Target, Mut7-C RNAse domain-containing protein: MKLLCDQMLGSLARWLRFMGYDTAYPEPGPDRTLIERARAEDRILLTRDKELAARVPGSVAVRSDVLEEQIREVASKLPLRLVDPLSRCSLCNERLVQVPVDAVDGLVPEGVRSRHREFWKCPSCRRVYWQGSHWDKMVERLGHLDLPRAEGP

Starting minibinder: NNQNEIILSPKQSRKLMKFLKDELADAKANIKEPGAIMSIQFLKWAIKLLKKGDARLSLIIIELMLKTQEQATEEEIAEVQ

A model of the two together, with the target as the first chain:
């Protein structure tokens, strides 16, 4: 599932990229540019413009300007799941490349660099990603809560 | 309504809310730790979604927070220094 966010949905686009979705966030432009790209690249258009959404079959109207509400609106219409964390740059939508510790010198705090062996880097903007530093403690605490898994089919 | 909805018992919901609020308080108390700012944002979203009854989305955000962290861009690092 590939997505396209209009210019008003930058934070939503970033969040969808964290989830592992290929999510385009183009520069501002006329509606025809969005429609043409959505069609040409087989992307689901997400837009705050209700009239545009009504004209584009399969698109999603996103009415709220608050990110967590936008997530709820999209989740009500699309089967959102955590597809592939650590796969996409939140800023560029580029596929991340796994790199050794030496490749992140000076790019991450020393506490992160010393505690982690695996890093992912955007080849375009050089932003660096890693697993959360509280991983072991939080997984243990979550396990004690006996909660259902969030992953869907 | 054709997604996999998760419904928590009142007991499960209270336990998850306490966990989220405790983690948020911890992240705020350690705001200088790497990834604390991102964790604070994700925890706030998870709390708001859980309050609105979206347990599935709340759990997804928690899982995402556990599985990924990002560091600031070179520009963002320079602004903090």
């Amino acid at each position: 599932m590939k997505l396209l966010c209009d210019q008003m949905l930058g934070s939503l686009a970033r969040w969808l990229r964290f989830m592992g979705y290929d999510t385009a966030y183009p520069e501002p432009g006329p509606d025809r540019t969005l429609i043409e790209r959505a069609r040409a690249e087989d992307r689901i258009l997400l837009t705050r413009d209700k009239e545009l959404a009504a004209r584009v079959p399969g698109s999603v109207a996103v009415r709220s300007d608050v990110l967590e509400e936008q997530i709820r609106e999209v989740a009500s219409k699309l089967p959102l799941r955590l597809v592939d964390p650590l796969s996409r740059c939140s800023l560029c939508n580029e596929r991340l490349v796994q790199v050794p510790v030496d490749a992140v010198d000076g790019l991450v705090p020393e506490g992160v660099r010393s505690r982690h062996r695996e890093f992912w880097k955007c080849p375009s903007c050089r932003r660096v990603y890693w697993q959360g530093s509280h991983w072991d403690k939080m997984v243990e605490r979550l396990g004690h809560l006996d909660l259902p898994r969030a992953e869907g089919p | 309504n054709n997604q996999n909805e998760i419904i928590l018992s009142p007991k499960q919901s209270r336990k998850l809310m306490k966990f989220l609020k405790d983690e948020l308080a911890d992240a705020k108390a350690n705001i200088k730790e790497p990834g604390a700012i991102m964790s604070i944002q994700f925890l706030k979203w998870a709390i708001k979604l859980l309050k609105k009854g979206d347990a599935r989305l709340s759990l997804i955000i928690i899982e995402l927070m556990l599985k990924t962290q990002e560091q600031a861009t070179e520009e963002e690092i320079a602004e903090v220094q």

The structures and binding outcomes described here are all computed predictions, not measurements.

## Trial 1: L57->Y

Binder L57, in helix 3, rests against the target's I71, R72 and A75. L57->Y is predicted to bind worse than the parent, the best design so far, and is dropped. Tyrosine keeps A75 and hydrogen-bonds to the backbone of target L80 but leaves I71 and R72, suggesting that the ring fits poorly against this helix.

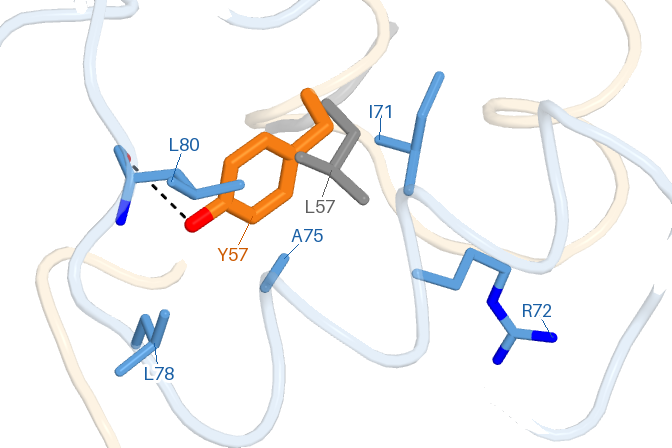
L57->Y, with the old side chain gray, the new one orange, and target I71, R72, A75 and L80 blue. Dashes in these pictures mark polar contacts in a single prediction; a bond that most other predictions lack is treated as absent in the text.

## Trial 2: L16->W and I60->V

Binder L16 in helix 1 touches target L147, and I60 in helix 3 touches target M19. Together the edits reduce predicted binding. Tryptophan adds target L142 and L145, while valine trades M19 for target A150 and binder I62 loses L142. Either crowding by the ring or the shorter reach of valine could be responsible.

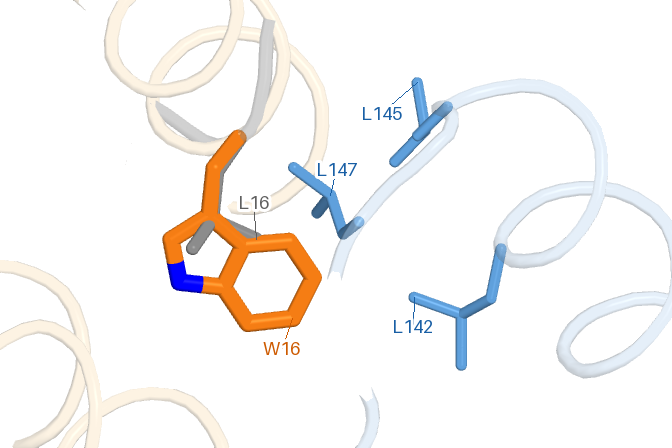
L16->W beside target L142, L145 and L147.

## Trial 3: F19->P

Binder F19, in helix 1, lies across target M138, R141, L142 and L145. With proline, predicted binding is essentially unchanged, and the parent stays. Proline only grazes R141, and several nearby contacts disappear. The contacts do not explain this tolerance, particularly for a residue that usually disrupts helices.

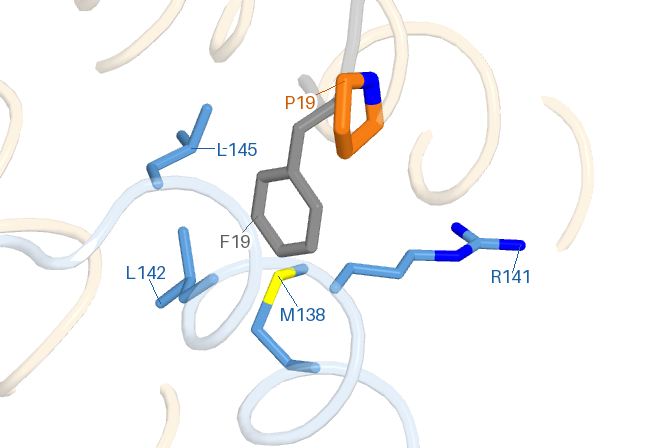
F19->P beside target M138, R141, L142 and L145.

## Trial 4: L57->F

Phenylalanine replaces the binder leucine that meets target I71, R72 and A75. The variant is a poorer predicted binder. The ring keeps I71 and A75 and reaches target L80, but loses R72. Since phenylalanine lacks tyrosine's hydroxyl, aromatic bulk is the likelier shared problem.

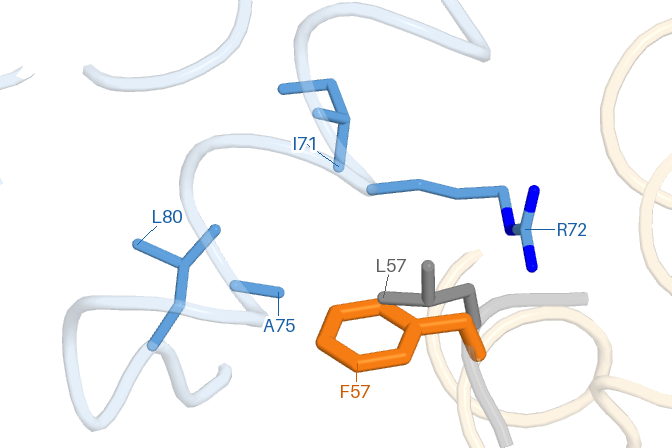
L57->F with target I71, R72, A75 and L80.

## Trial 5: K52->D and L57->Y

Binder K52, in helix 2, forms a salt bridge with target E69 but sits near the like-charged target R72, which binder L57 also touches. The pair is predicted to weaken binding. Aspartate bridges to R72 instead, while tyrosine again leaves target I71 and R72. Tyrosine's earlier result makes it the probable cause, though aspartate's own effect is unknown.

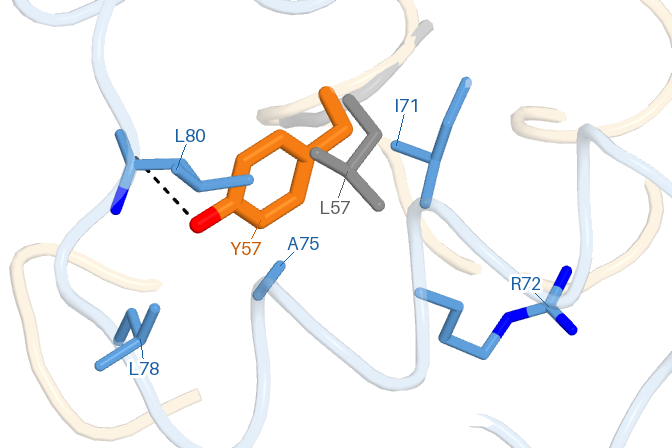
L57->Y with target I71, R72, A75 and L80.

## Trial 6: E70->S and A72->P

In the loop after helix 3, binder E70 forms salt bridges with target R14 and R127, hydrogen-bonds to target S90 and Y129, and touches target F18. Binder A72 only brushes R127. This variant is predicted to bind far better and becomes the parent.

Serine hydrogen-bonds to R127 and the backbone of target V128 while staying against Y129. Proline makes little contact, and binder T73 gains target L91. A smaller residue may seat the loop more comfortably along the target's strand, and proline may stiffen it, but neither edit is tested alone.

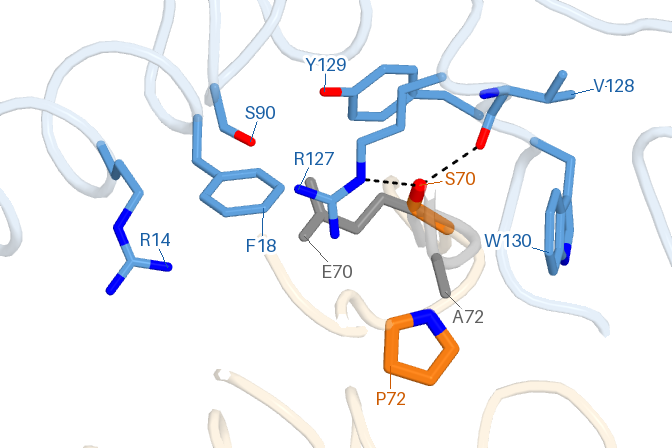
E70->S and A72->P near target R14, F18, R127, V128 and Y129.

## Trial 7: R56->A and S70->K

Binder R56, in helix 3, hydrogen-bonds to the backbone of target L80, while binder S70 bonds to target R127 and V128. The combination is predicted to be harmful and is not kept. All these bonds vanish, as do binder E76's salt bridges to target R14 and R127. Lysine lies against target F18 and Y129, perhaps bringing positive charge too near those arginines, although losing R56 may also matter.

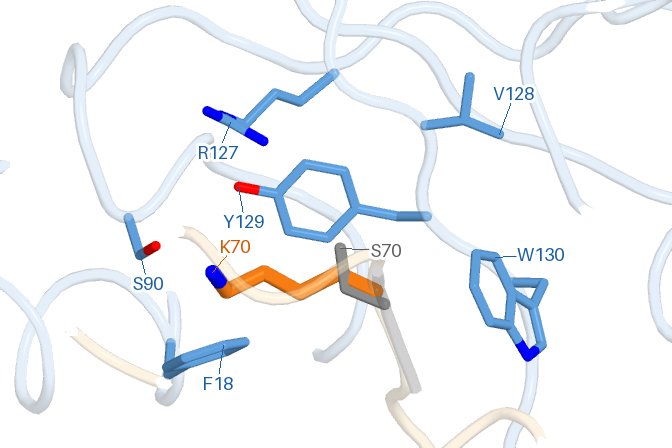
S70->K among target F18, R127, V128 and Y129.

## Trial 8: I6->L

Binder I6, in the N-terminal loop, contacts target P148 and A150. The edit is predicted to be harmless, but offers no gain and is not kept. Leucine holds only P148, so the A150 contact appears dispensable.

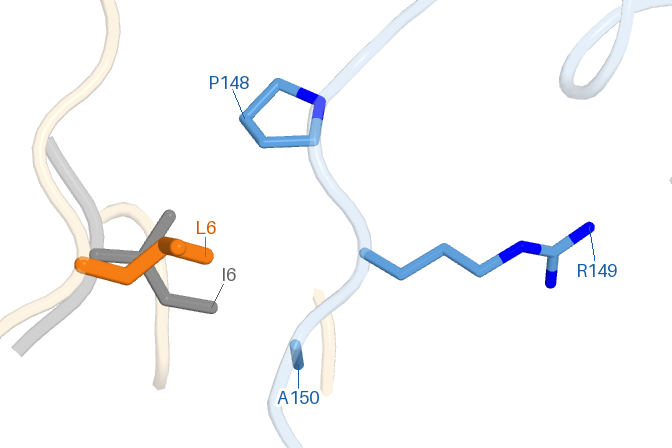
I6->L beside target P148, R149 and A150.

## Trial 9: Q69->G and E79->Q

Binder loop residue Q69 leans on target W130 and pairs with its backbone, while E79 in helix 4 forms a salt bridge with target R14. Predicted binding is about the same, so the parent stands. The bridge and Q69's packing are lost, but glycine retains the backbone hydrogen bond, which may be what matters at this position.

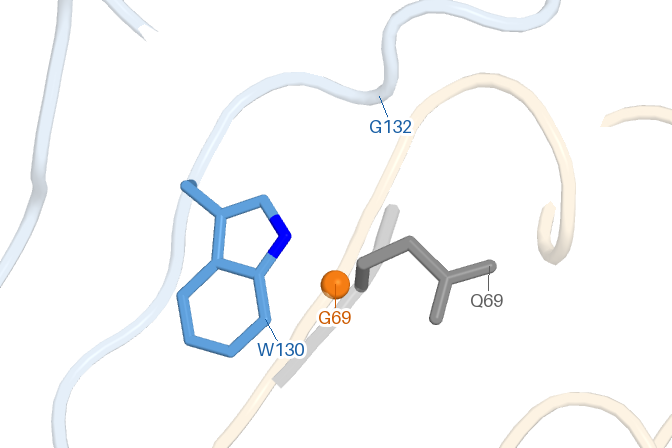
Q69->G beside target W130 and G132.

## Trial 10: Q12->R and Q71->I

Binder Q12, in helix 1, touches target L147 and bonds to the backbone of target D146. Binder loop residue Q71 makes a backbone hydrogen bond with target R127. The edits leave predicted binding unchanged, and neither is kept. Arginine forms a salt bridge with D146 but leaves L147, while isoleucine keeps the backbone bond and adds target V108, P109 and W130. The effects may be small or may cancel.

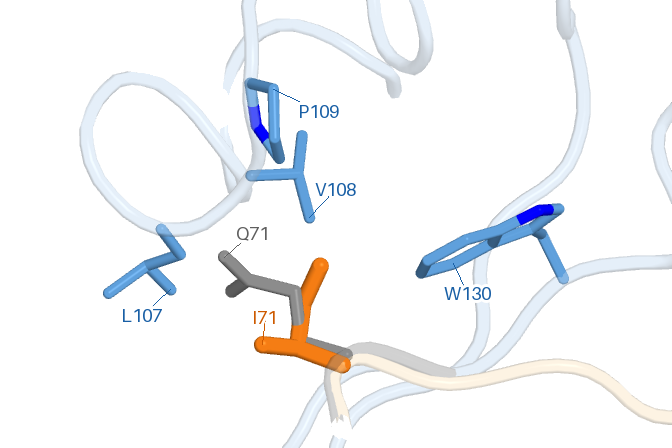
Q71->I near target V108, P109 and W130.

## Trial 11: F42->Y and K67->M

Binder F42 in helix 2 meets target F18, and K67 in helix 3 meets target P85. The result is predicted to bind worse. Tyrosine contacts target W15 in place of F18, while methionine keeps P85 and adds target W135. A hydroxyl may be unwelcome in the nonpolar patch around F18, but the two effects cannot be separated.

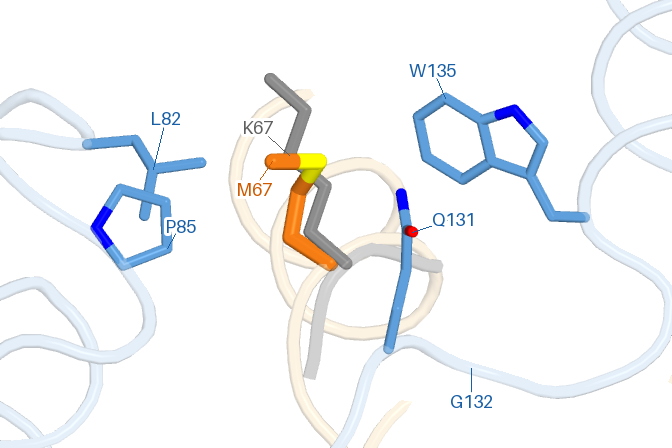
K67->M near target L82, P85 and W135.

## Trial 12: K67->I and S70->V

Binder K67 touches target P85, and binder S70 hydrogen-bonds to target R127 and V128. The pair is predicted to be harmless, and the parent remains. Isoleucine adds target L86, while valine gives up serine's bonds and sits against target F18, R127 and Y129. Compact size may therefore count for more than hydrogen bonding at position 70.

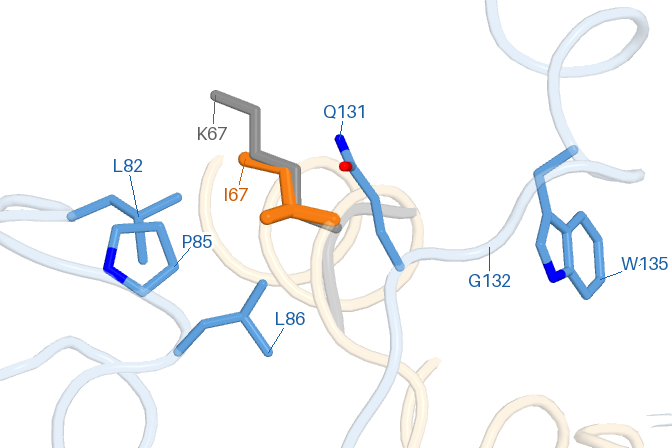
K67->I near target P85, L86 and W135.

## Trial 13: W45->L

Binder W45, in helix 2, lies against target W15 and L67. Leucine improves predicted binding and is carried into the new parent. It keeps both contacts and adds target E68 and I71. The smaller aliphatic side chain probably settles against these target helices more easily than a rigid indole ring.

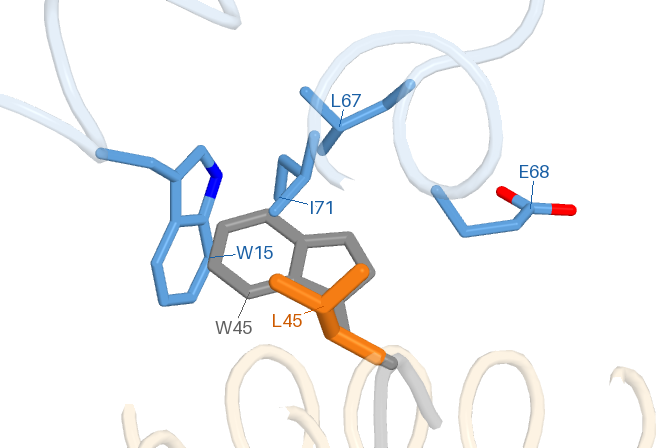
W45->L among target W15, L67, E68 and I71.

## Trial 14: N4->R and L66->Y

Binder N4, near the N-terminus, touches target E151. Binder L66, in helix 3, contacts target W135 and M138 and pairs with the backbone of target G132. Predicted binding is unchanged, so neither edit stays. Arginine finds no lasting partner, while tyrosine trades W135 for target S133, adding a backbone bond there. The retained G132 and M138 contacts may suffice.

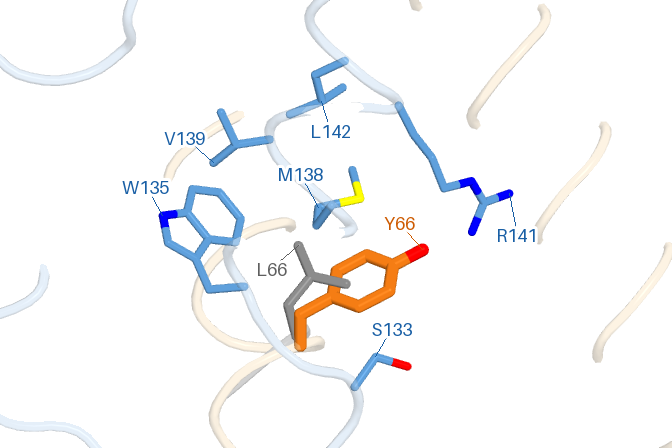
L66->Y near target S133, W135 and M138.

## Trial 15: F19->E and K52->Q

Binder F19 covers target M138, R141, L142 and L145, and binder K52 bridges to target E69. The variant is predicted to bind about as well as the parent, which stays. Glutamate pairs with R141, and glutamine hydrogen-bonds with target E68 and R72. These polar contacts may offset the losses, though the proline result also suggests that F19 is replaceable.

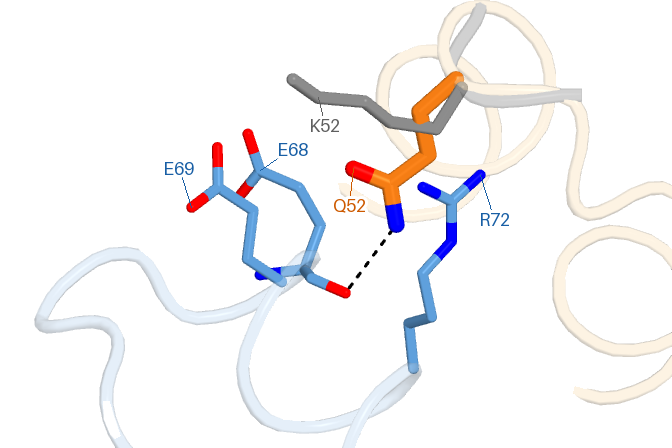
K52->Q beside target E68, E69 and R72.

## Trial 16: L45->M

Binder L45 touches target W15, L67, E68 and I71. Methionine is predicted to be harmless, and leucine is retained. The same target residues remain in contact, supporting the idea that a medium-sized aliphatic side chain suits this site.

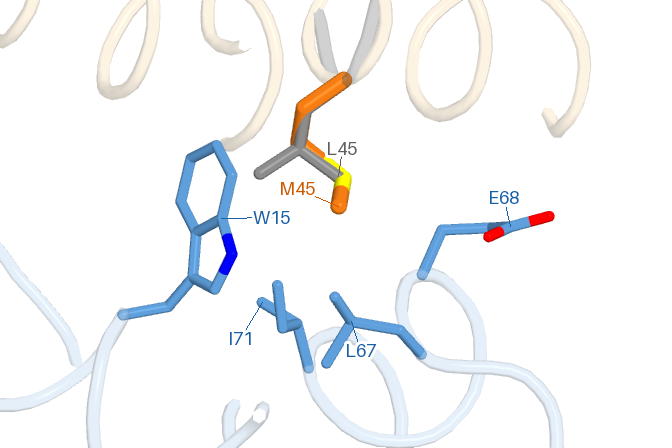
L45->M among target W15, L67, E68 and I71.

## Trial 17: N1->Q

Binder N1 hydrogen-bonds to the backbone of target S76. Lengthening it to glutamine leaves predicted binding unchanged, and the edit is set aside. Glutamine has no persistent contact, so the bond at this chain end probably contributes little.

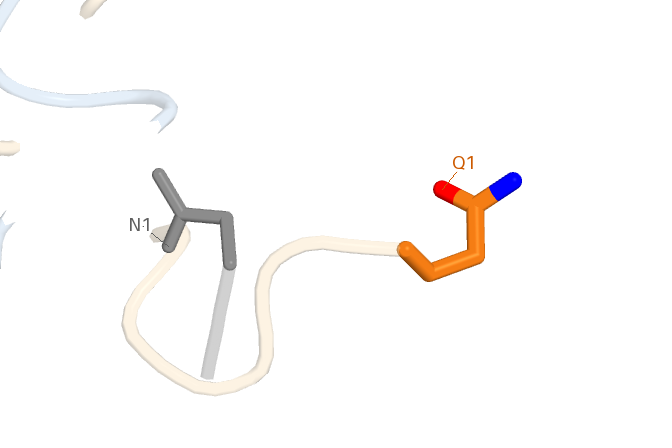
N1->Q, with the old binder overlaid on the new pose and no target residue near enough to draw.

## Trial 18: N4->R and K67->S

Binder N4 and K67 touch target E151 and P85, respectively. Predicted binding again matches that of the parent, which stays. Arginine disengages, while serine keeps P85 and gains a backbone bond with target G132. Position 67 seems not to require a long, charged side chain.

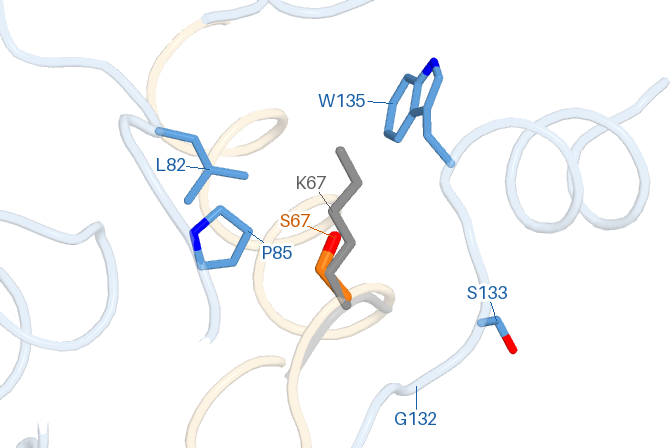
K67->S near target P85, G132 and W135.

## Trial 19: Q71->M

Binder Q71 touches target W130 and makes backbone hydrogen bonds with target R127 and V128. The edit is predicted to be neutral and is not adopted. Methionine preserves these contacts and adds target V108 and P109. As with isoleucine, extra nonpolar contact here seems to bring little.

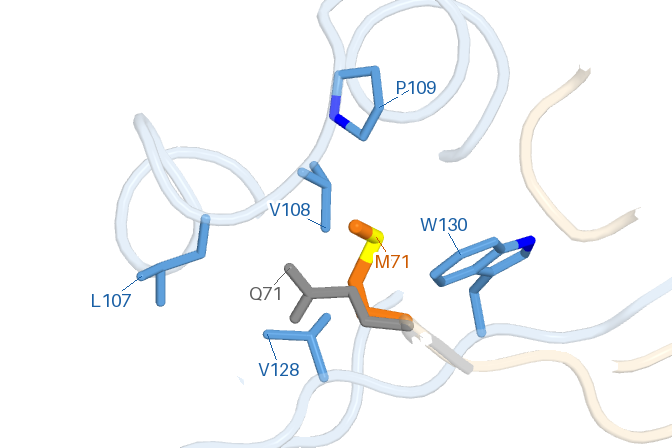
Q71->M near target V108, P109, V128 and W130.

## The best design and what the target wants

The best design comes from trial 13. It carries W45->L, E70->S and A72->P and is predicted to bind far better than the start, with a confidently modelled interface.

Final sequence: NNQNEIILSPKQSRKLMKFLKDELADAKANIKEPGAIMSIQFLKLAIKLLKKGDARLSLIIIELMLKTQSQPTEEEIAEVQ

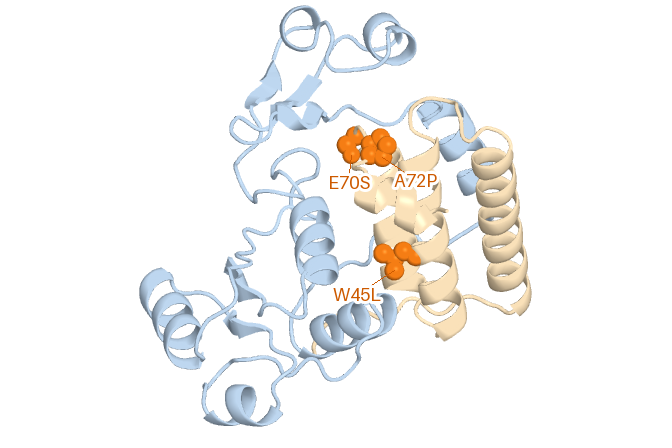
The final complex, with the target pale blue, the binder pale orange and the side chains that differ from the start as orange spheres.

The predictions favor aliphatic side chains where binder helices 2 and 3 meet target W15, L67, I71 and A75: leucine or methionine at position 45 and leucine at 57. Aromatic rings are best avoided at both. Binder F42, I61 and L64 extend this nonpolar face over target W15 and F18, although none is tested alone.

Along the target's R127 to W130, the predictions favor a loop with a compact, uncharged residue at 70, such as serine or valine, together with proline at 72. Binder positions 69 and 71 supply backbone hydrogen bonds that survive side-chain changes, and binder E76 pairs with target R14 and R127.

Binder positions 1, 6, 19 and 71 accept the single edits tried without predicted gain. Three combinations reduce predicted binding without revealing which partner is responsible, and are best avoided: L16->W with I60->V, R56->A with S70->K, and F42->Y with K67->M.